Antibody variants against TsaE

The target is TsaE, a tRNA threonylcarbamoyladenosine biosynthesis protein from an unclassified Candidatus Bipolaricaulota bacterium. The site combines a helix bearing acidic side chains, a hydrophobic patch between that helix and nearby strands, and charged loops.

Target sequence: MNRTVLAHTAEEMEELGVELADALRDGMVVSLIGELGAGKTTLVKGIAKGLLITDLVVSPSYTIYRPYRGGRLTLHHLDAYRVASLAELAEVGLDQLIPPDEGVTVIEWPERVPEIVDVSDIVVRITAREDGARQVEVSTR

Starting antibody Fv: VH: QVQLVQSGAEVKKPGASVKVSCKASGYTSTNDIINWVRQAPGQGLEWMGEINLFNGRAYYDEKFQGRVTMTRDTSISTAYMELSRLRSDDTAVYYCARLEPPIFLIKEYWGQGTTVTVSS VL: DIQMTQSPSFLSASVGDRVTITCRASQSIVNRLAWYQQKPEKAPKRLIYKASNLDSGVPSRFSGSGSGTEFTLTISSLQPEDFATYYCQQYLQLPFTFGQGTKLEIK

Predicted starting complex, target first:
Amino acid sequence: MNRTVLAHTAEEMEELGVELADALRDGMVVSLIGELGAGKTTLVKGIAKGLLITDLVVSPSYTIYRPYRGGRLTLHHLDAYRVASLAELAEVGLDQLIPPDEGVTVIEWPERVPEIVDVSDIVVRITAREDGARQVEVSTR
Amino acid sequence: QVQLVQSGAEVKKPGASVKVSCKASGYTSTNDIINWVRQAPGQGLEWMGEINLFNGRAYYDEKFQGRVTMTRDTSISTAYMELSRLRSDDTAVYYCARLEPPIFLIKEYWGQGTTVTVSS
Amino acid sequence: DIQMTQSPSFLSASVGDRVTITCRASQSIVNRLAWYQQKPEKAPKRLIYKASNLDSGVPSRFSGSGSGTEFTLTISSLQPEDFATYYCQQYLQLPFTFGQGTKLEIK
């Protein structure tokens, strides 16, 4: 099932993340799909805010993984851009976050490891529109 | 038009079980989260739990731990709530509802309620 | 669990009055608060979500305000059809919890 929402600004994208956080439960996996600069990390900042996490959220990119604690759920923020397979995640123990035992896993660039998208509870697709807005398609399983 | 239709009233004895059904109709029902809320006579609303109709995942209030089971049958778009080891203070109207965040659903819907009476 | 406390438990007012109902959360729920109206023998109906956003079809005389732990529902000019019981509800985290209710009687 899909829901489509428009975000005209970074503030609107962040607010969508805050609202998305209301649907999150322990053990969930969220895939974020979109091109570079589409707003994936801004959406993660919104999710963290909605989970009452006060830490500064930045893309984990090079380090692949960054946890955020202190909110109502732990946020496991993954960036799979440089990952070629699920086996590579397993080598560093990150496969155990897909799904996690507790908290919620949010993954940028999950299409690099298609198995991640297949097991995600929520898939978010962000595409740029000609008018500069972002079309945010939220799918649930 | 989205509609939640519940099964009819039940009269039960203490120690028995009751299973209430909630049929979703309309085109927005296939990935809905169904919440169960009850209301004892003259009392307020009490959330019991939720179930995802798509994947069957349920979350319960600990107050009902071990006595409540929520299930679904996707082929008929129906959620079920079963409450076991009934006590007289389980006498209530039981509602199913779609209480979702705005990002997933535009509008909230409630079933008509199912009266469950537990008496000896 | 987040406990929700409403005041007053009963309120009697005349048509045309401005009515205010308050709701307190035991811990911050930011703005994840809904207001419900329930008439006798009927299911509850959501009036307001996100503390201040009117649900579709809700008359503009209803308004909500507040954040954190303190919230209010205001009816700016009470109408006869507003006789009902009103509940606040937090939806920040499970289990969702309701206030005990405020019964509004029309004089």
């Amino acid at each position: 099932m899909n829901r489509t929402v428009l975000a005209h600004t970074a503030e609107e994208m962040e607010e969508l993340g805050v609202e998305l956080a209301d649907a999150l439960r322990d053990g969930m996996v969220v895939s974020l799909i979109g091109e570079l600069g589409a707003g994936k990390t801004t959406l993660v900042k919104g999710i963290a805010k909605g989970l009452l996490i006060t830490d500064l959220v930045v893309s984990p990119s090079y380090t692949i993984y960054r946890p955020y604690r202190g909110g109502r759920l732990t946020l496991h923020h993954l960036d799979a851009y440089r990952v070629a397979s699920l086996a590579e995640l397993a080598e560093v123990g990150l496969d155990q976050l897909i799904p996690p035992d507790e908290g919620v896993t949010v993954i940028e660039w999950p299409e690099r490891v298609p198995e991640i998208v297949d097991v995600s509870d929520i898939v978010v697709r962000i595409t740029a529109r000609e008018d500069g807005a972002r079309q945010v398609e939220v799918s649930t399983r | 038009q989205v509609q939640l239709v519940q099964s009819g009233a039940e009269v039960k004895k203490p120690g028995a079980s009751v299973k209430v059904s909630c049929k979703a109709s309309g085109y927005t029902s296939t990935n809905d989260i169904i919440n169960w809320v009850r209301q004892a006579p003259g009392q307020g609303l009490e959330w019991m739990g939720e179930i995802n109709l798509f994947n069957g995942r349920a979350y319960y209030d600990e107050k009902f731990q071990g006595r409540v089971t929520m299930t679904r049958d996707t082929s008929i778009s129906t959620a079920y709530m079963e409450l076991s080891r009934l006590r007289s203070d389980d006498t209530a109207v039981y509602y199913c509802a779609r209480l979702e965040p705005p990002i997933f659903l535009i509008k909230e819907y409630w079933g008509q309620g199912t009266t469950v009476t537990v008496s000896s | 669990d987040i406990q929700m406390t409403q005041s007053p438990s009963f309120l009697s007012a005349s048509v045309g009055d401005r009515v205010t109902i308050t709701c307190r959360a035991s811990q911050s729920i930011v703005n994840r608060l809904a207001w419900y109206q329930q008439k006798p023998e009927k299911a509850p109906k959501r009036l307001i979500y996100k503390a201040s956003n009117l649900d579709s079809g809700v008359p503009s005389r209803f308004s909500g305000s507040g954040s954190g732990t303190e919230f209010t529902l205001t009816i700016s000019s009470l109408q006869p059809e507003d006789f009902a019981t009103y509940y606040c509800q937090q939806y920040l985290q499970l289990p969702f919890t309701f206030g005990q209710g405020t019964k509004l009687e029309i004089k």

Nothing here has been measured in a binding experiment; structures and outcomes alike are computed predictions. Residues are numbered sequentially along each chain. Each variant is made from and compared with the baseline, the best design so far.

1. What does heavy-chain R57Q do, given that the arginine forms a salt bridge with target D121? The mutation is predicted to weaken binding greatly, and the baseline stands. The variant cannot be placed reliably on the target, but a likely reason is that neutral glutamine cannot replace the charge pairing.

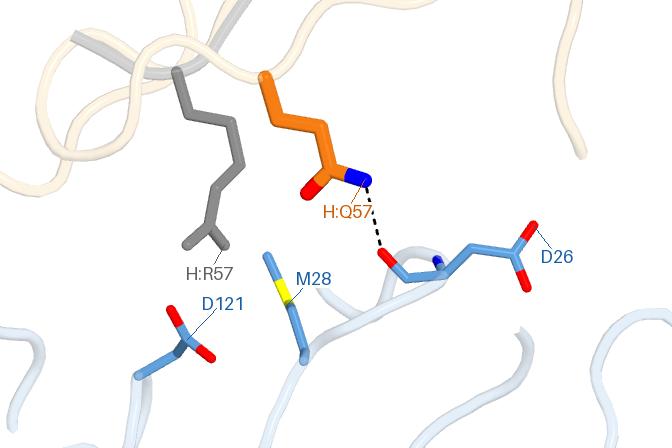
Heavy-chain R57Q near target D26, M28 and D121, with the old side chain in gray, the new one in orange and target residues in blue. Here and below, any dashes link polar atoms that lie close in one sampled model; a bond that most other predictions lack is treated as absent in the text.

2. How does light-chain L92D fare, where the leucine's backbone hydrogen-bonds to target R72? This variant is predicted to bind far more weakly and is dropped. Its position on the target is uncertain. Aspartate has the same backbone, so the old hydrogen bond alone does not explain the loss; the surroundings may disfavor a charged side chain.

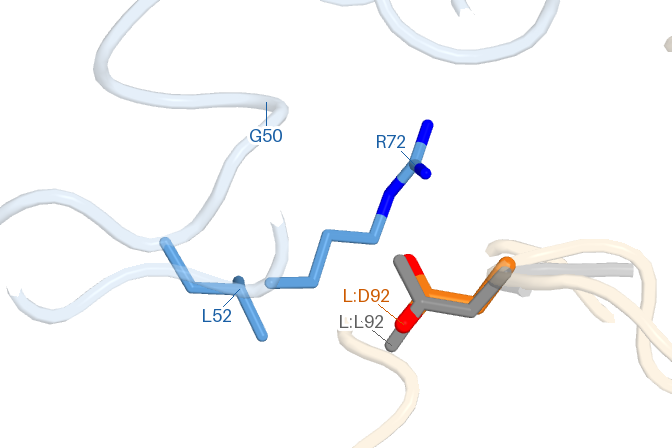
Light-chain L92D, laid onto the earlier design's pose, near target G50, L52 and R72.

3. What happens when heavy-chain T30I and I103R are combined? The threonine has no consistent target contact, while the isoleucine rests against target L16, E19 and L20. The pair is predicted to impair binding severely and is discarded. No dependable structure emerges. Burying arginine against two leucines could be costly, though the two mutations are not separated here.

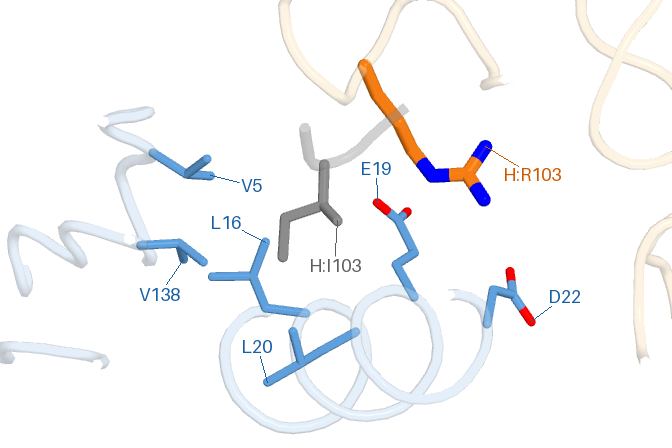
Heavy-chain I103R, laid onto the earlier design's pose, among target V5, L16, E19, L20, D22 and V138.

4. What follows from heavy-chain L105S, which replaces a leucine lying against target R3? Predicted binding is about the same, so the baseline stays. The serine only grazes target M1, which heavy-chain F104 now also contacts. The leucine's contact appears dispensable.

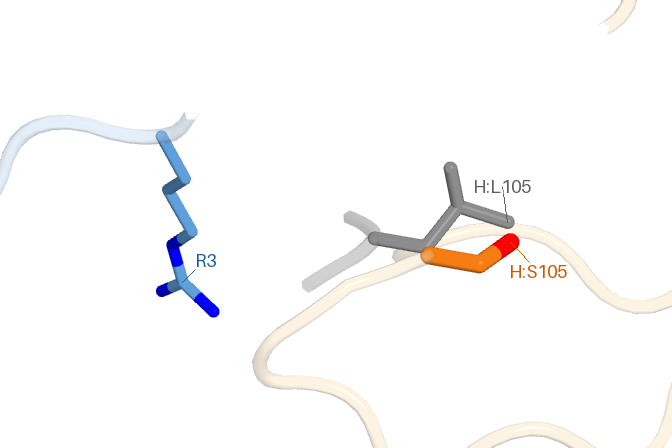
Heavy-chain L105S beside target R3.

5. How does heavy-chain I103Y fare at the contact with target L16, E19 and L20? It is predicted to diminish binding sharply, and isoleucine is retained. The new contacts are uncertain, but a large ring with a polar tip may fit poorly where a compact aliphatic side chain meets the helix.

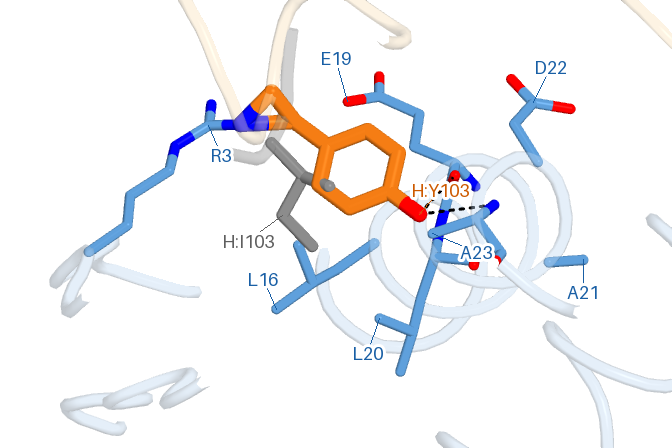
Heavy-chain I103Y among target residues including L16, E19, L20 and A23.

6. What does heavy-chain D32L do at a position with no regular target contact? The variant is predicted to bind far more tightly and becomes the baseline. The leucine settles against target M28, I122 and T140, probably covering a largely nonpolar patch that a carboxylate suits poorly. Heavy-chain F54 also gains contacts with target V119 and D121, and light-chain R32 shifts its hydrogen bond from the backbone of target V18 to that of G50.

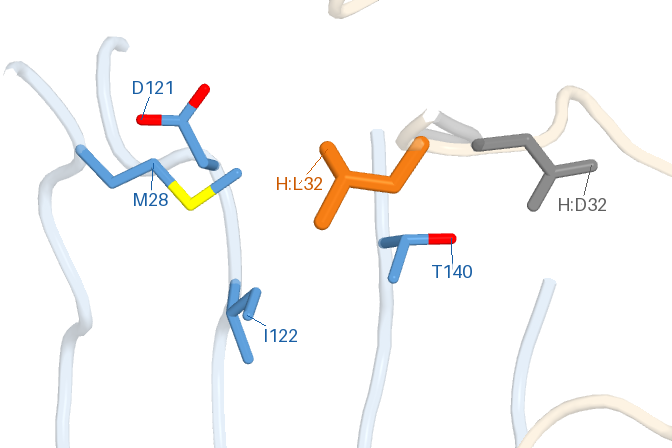
Heavy-chain D32L near target M28, D121, I122 and T140, with the old binder laid onto the new pose.

7. What is the effect of light-chain K50N, where the lysine forms salt bridges with target E15 and E19? The mutation is predicted to weaken binding greatly and is left behind. No reliable arrangement is found for the complex. Asparagine is shorter and uncharged, so it presumably cannot engage the acidic helix as lysine does.

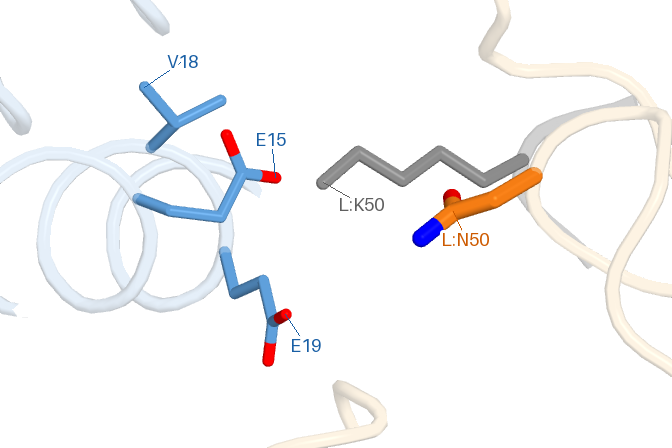
Light-chain K50N near target E15, V18 and E19.

8. How does heavy-chain L32H compare with the leucine that touches target M28, I122 and T140? It is predicted to bind more weakly, so leucine stays. The histidine instead contacts target R141 and hydrogen-bonds to its backbone. That polar interaction seems not to repay the loss of hydrophobic packing.

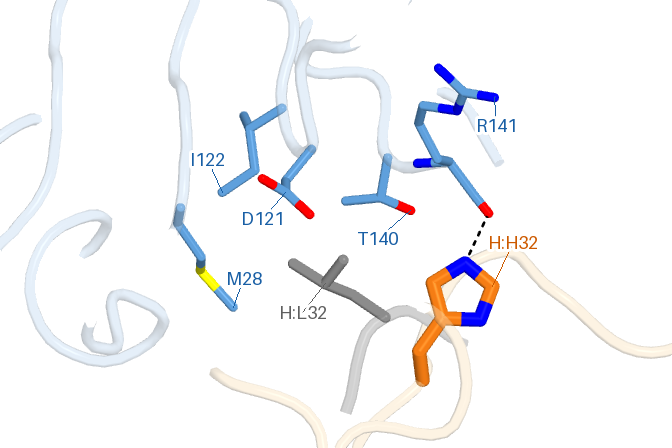
Heavy-chain L32H with target M28, D121, I122, T140 and R141.

9. What comes of pairing heavy-chain S29V with I103Y? In this baseline the serine brushes target M1, and the isoleucine lies against target E19 and L20. Together the mutations are predicted to impair binding severely, and neither is kept. The complex is too uncertain to assign contacts. Tyrosine is the likelier cause, since it gives a similar loss by itself in variant 5.

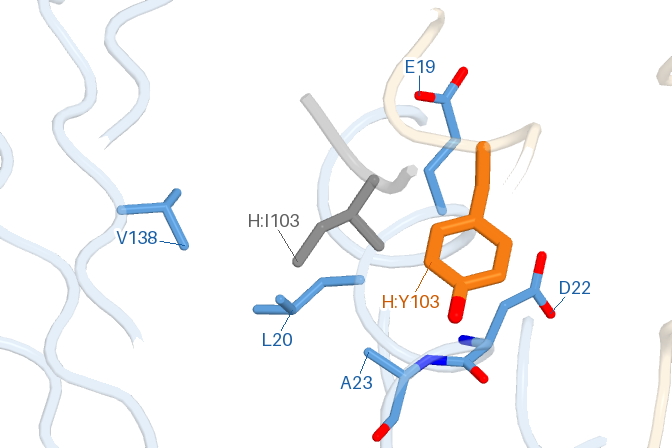
Heavy-chain I103Y near target E19, L20, D22, A23 and V138.

10. What do heavy-chain N55R and L105I do together? The asparagine hydrogen-bonds to target D121, while the leucine now only skims target M1 and R3. The pair is predicted to improve binding, and both enter the baseline. The arginine forms a salt bridge with target D121, lies against P99 and hydrogen-bonds to the backbones of G27 and V119. The isoleucine makes no lasting contact, and heavy-chain F54 loses its contact with target V119. Arginine's charge and reach plausibly explain the gain, but neither mutation is tested alone.

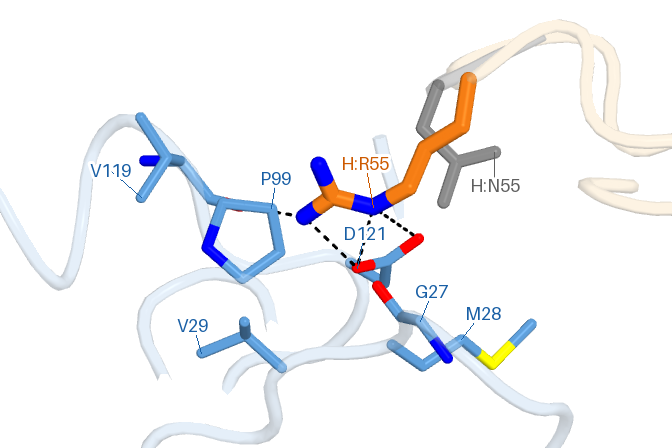
Heavy-chain N55R among target G27, M28, V29, P99, V119 and D121.

11. What happens with heavy-chain I33F, where the isoleucine just reaches target R25 and M28? The mutation is predicted to strengthen binding and is carried forward. The ring presses against target A23, R25 and M28, probably filling space that isoleucine leaves open. Heavy-chain N52 gains a hydrogen bond to target D121, light-chain L94 meets target R25, and heavy-chain I103 trades contact with target E19 for L16.

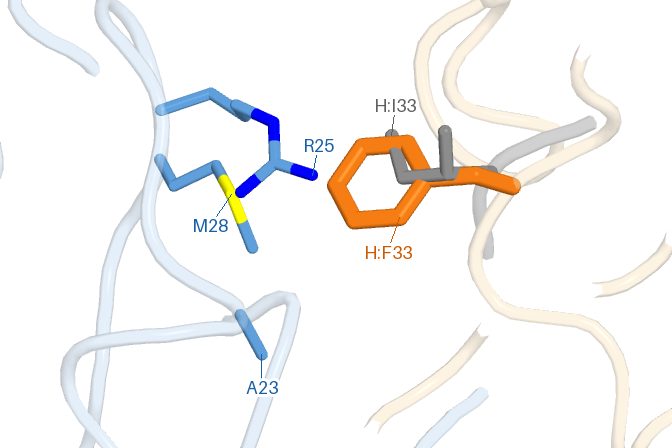
Heavy-chain I33F beside target A23, R25 and M28.

12. How does heavy-chain Y59E fare, replacing a tyrosine that leans on target R25 and hydrogen-bonds to the backbone of D26? It is predicted to leave binding essentially unchanged, and the baseline stands. The glutamate sits near the like charge of target D26. The contacts do not explain why this is tolerated.

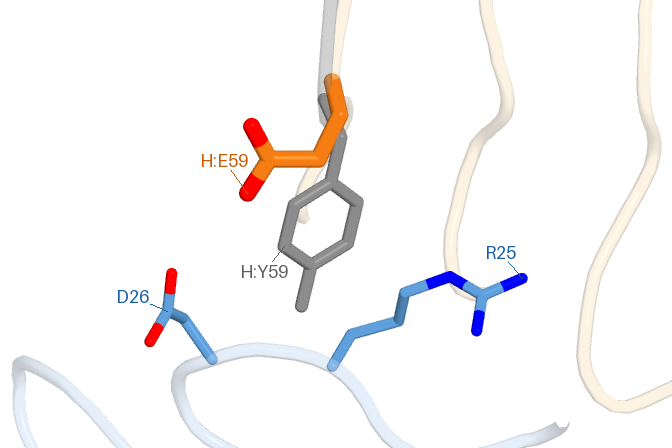
Heavy-chain Y59E next to target R25 and D26.

13. What does heavy-chain S29G do, where the serine lightly touches target M1? The variant is predicted to bind about as tightly as the baseline and is not adopted. Glycine keeps the same glancing contact, suggesting that the serine side chain adds little.

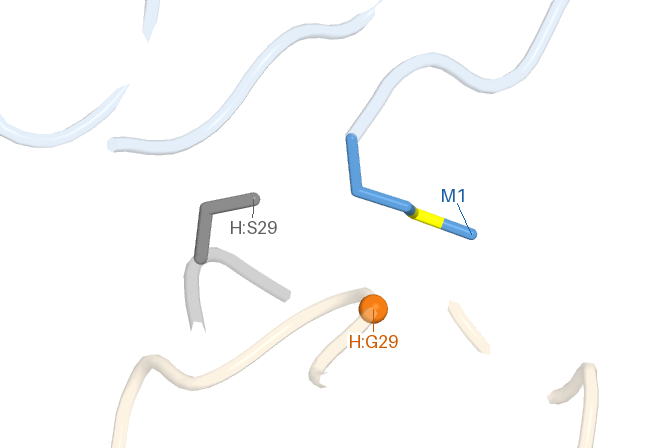
Heavy-chain S29G near target M1, with the old binder laid onto the new pose.

14. What results from heavy-chain P102Y with F104E? The proline's backbone hydrogen-bonds to target R3, and the phenylalanine nestles among target L20, A23, I122, V138 and T140. The combination is predicted to diminish binding sharply and is set aside. The tyrosine contacts target A23, while the glutamate lies near negatively charged target E19. Heavy-chain I106 picks up target R3, but heavy-chain P101 loses target D22 and A23, and heavy-chain I103 loses target L16. Charge repulsion, lost hydrophobic packing and a loop reshaped without its proline may all contribute.

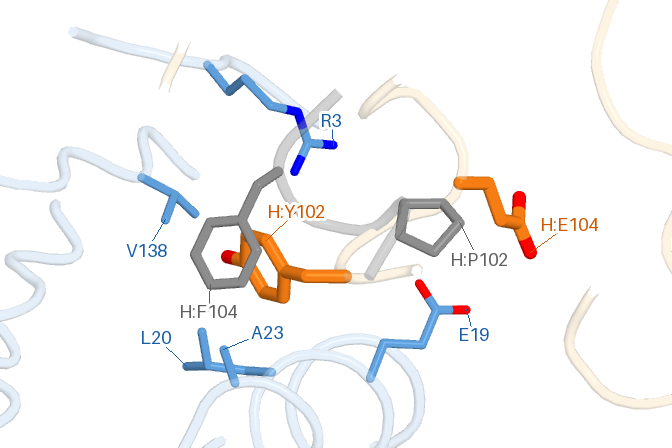
Heavy-chain F104E and P102Y near target R3, E19, L20, A23 and V138, with the old binder laid onto the new pose.

15. What is the effect of heavy-chain Y59Q at the tyrosine's contact with target R25 and D26? Predicted binding holds roughly level, so tyrosine remains. Glutamine makes only faint contact with target R25. Together with variant 12, this suggests that neither the ring nor its hydrogen bond is essential.

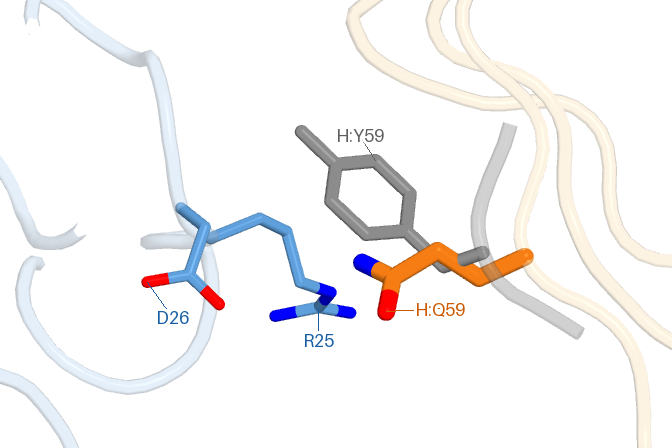
Heavy-chain Y59Q next to target R25 and D26.

16. How does heavy-chain F104V fare in the patch formed by target L20, A23, I122, V138 and T140? It is predicted to bind about equally well, and the baseline is unchanged. Valine lightly touches target R3, L20, A23 and T140, while heavy-chain I103 gains contact with target E19 and heavy-chain I106 with target R3. A smaller nonpolar residue may suffice because its neighbors compensate.

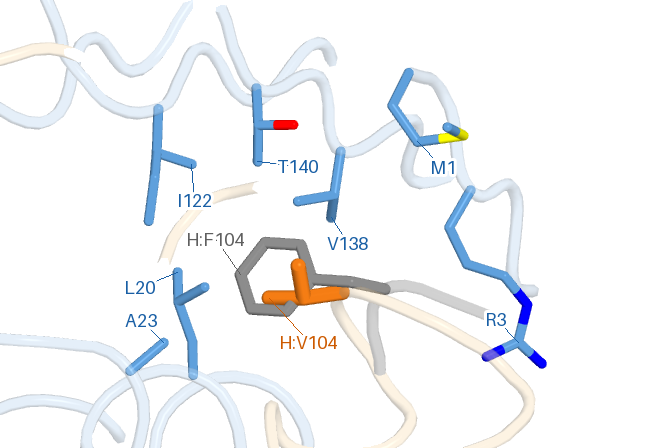
Heavy-chain F104V among target M1, R3, L20, A23, I122, V138 and T140.

The best design overall is variant 11, which carries heavy-chain D32L, I33F, N55R and L105I and is predicted to bind far more tightly than the starting antibody.

Final sequences: VH: QVQLVQSGAEVKKPGASVKVSCKASGYTSTNLFINWVRQAPGQGLEWMGEINLFRGRAYYDEKFQGRVTMTRDTSISTAYMELSRLRSDDTAVYYCARLEPPIFIIKEYWGQGTTVTVSS VL: DIQMTQSPSFLSASVGDRVTITCRASQSIVNRLAWYQQKPEKAPKRLIYKASNLDSGVPSRFSGSGSGTEFTLTISSLQPEDFATYYCQQYLQLPFTFGQGTKLEIK

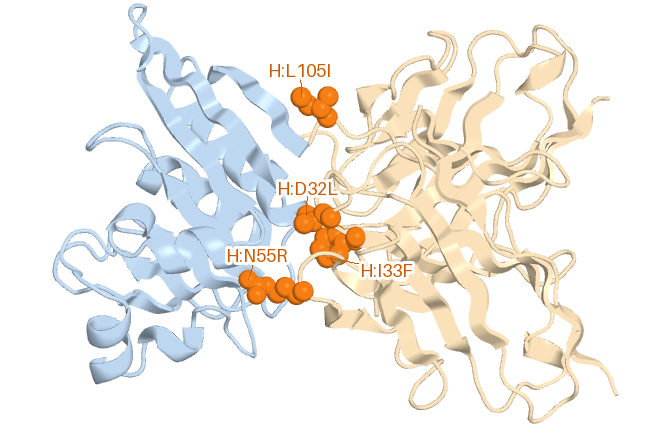
The whole final complex, with the target in pale blue, the binder in pale orange and side chains that differ from the start as orange spheres.

The predictions favor a hydrophobic center flanked by positive charges. Leucine at heavy-chain 32, against target M28 and T140, brings the largest predicted gain and is preferred to aspartate or histidine. Phenylalanine at heavy-chain 33 extends the packing to target A23 and R25. Heavy-chain 103 favors compact isoleucine against the helix, while heavy-chain 104 accepts either phenylalanine or valine.

Around that center, the predictions favor lysine at light-chain 50, facing target E15 and E19, and arginine at heavy-chain 57, which in the final design contacts target D26 and the backbone of D101. Arginine at heavy-chain 55, paired with target D121, also appears useful, though it is tested only alongside heavy-chain L105I. Heavy-chain 29, 59 and 105 tolerate the single mutations tried.

The changes to avoid, on these predictions, are neutralizing light-chain K50 or heavy-chain R57, placing aspartate at light-chain 92, and placing tyrosine at heavy-chain 103. Charged residues at heavy-chain 103 or 104 also look unfavorable, although that evidence comes from paired mutations.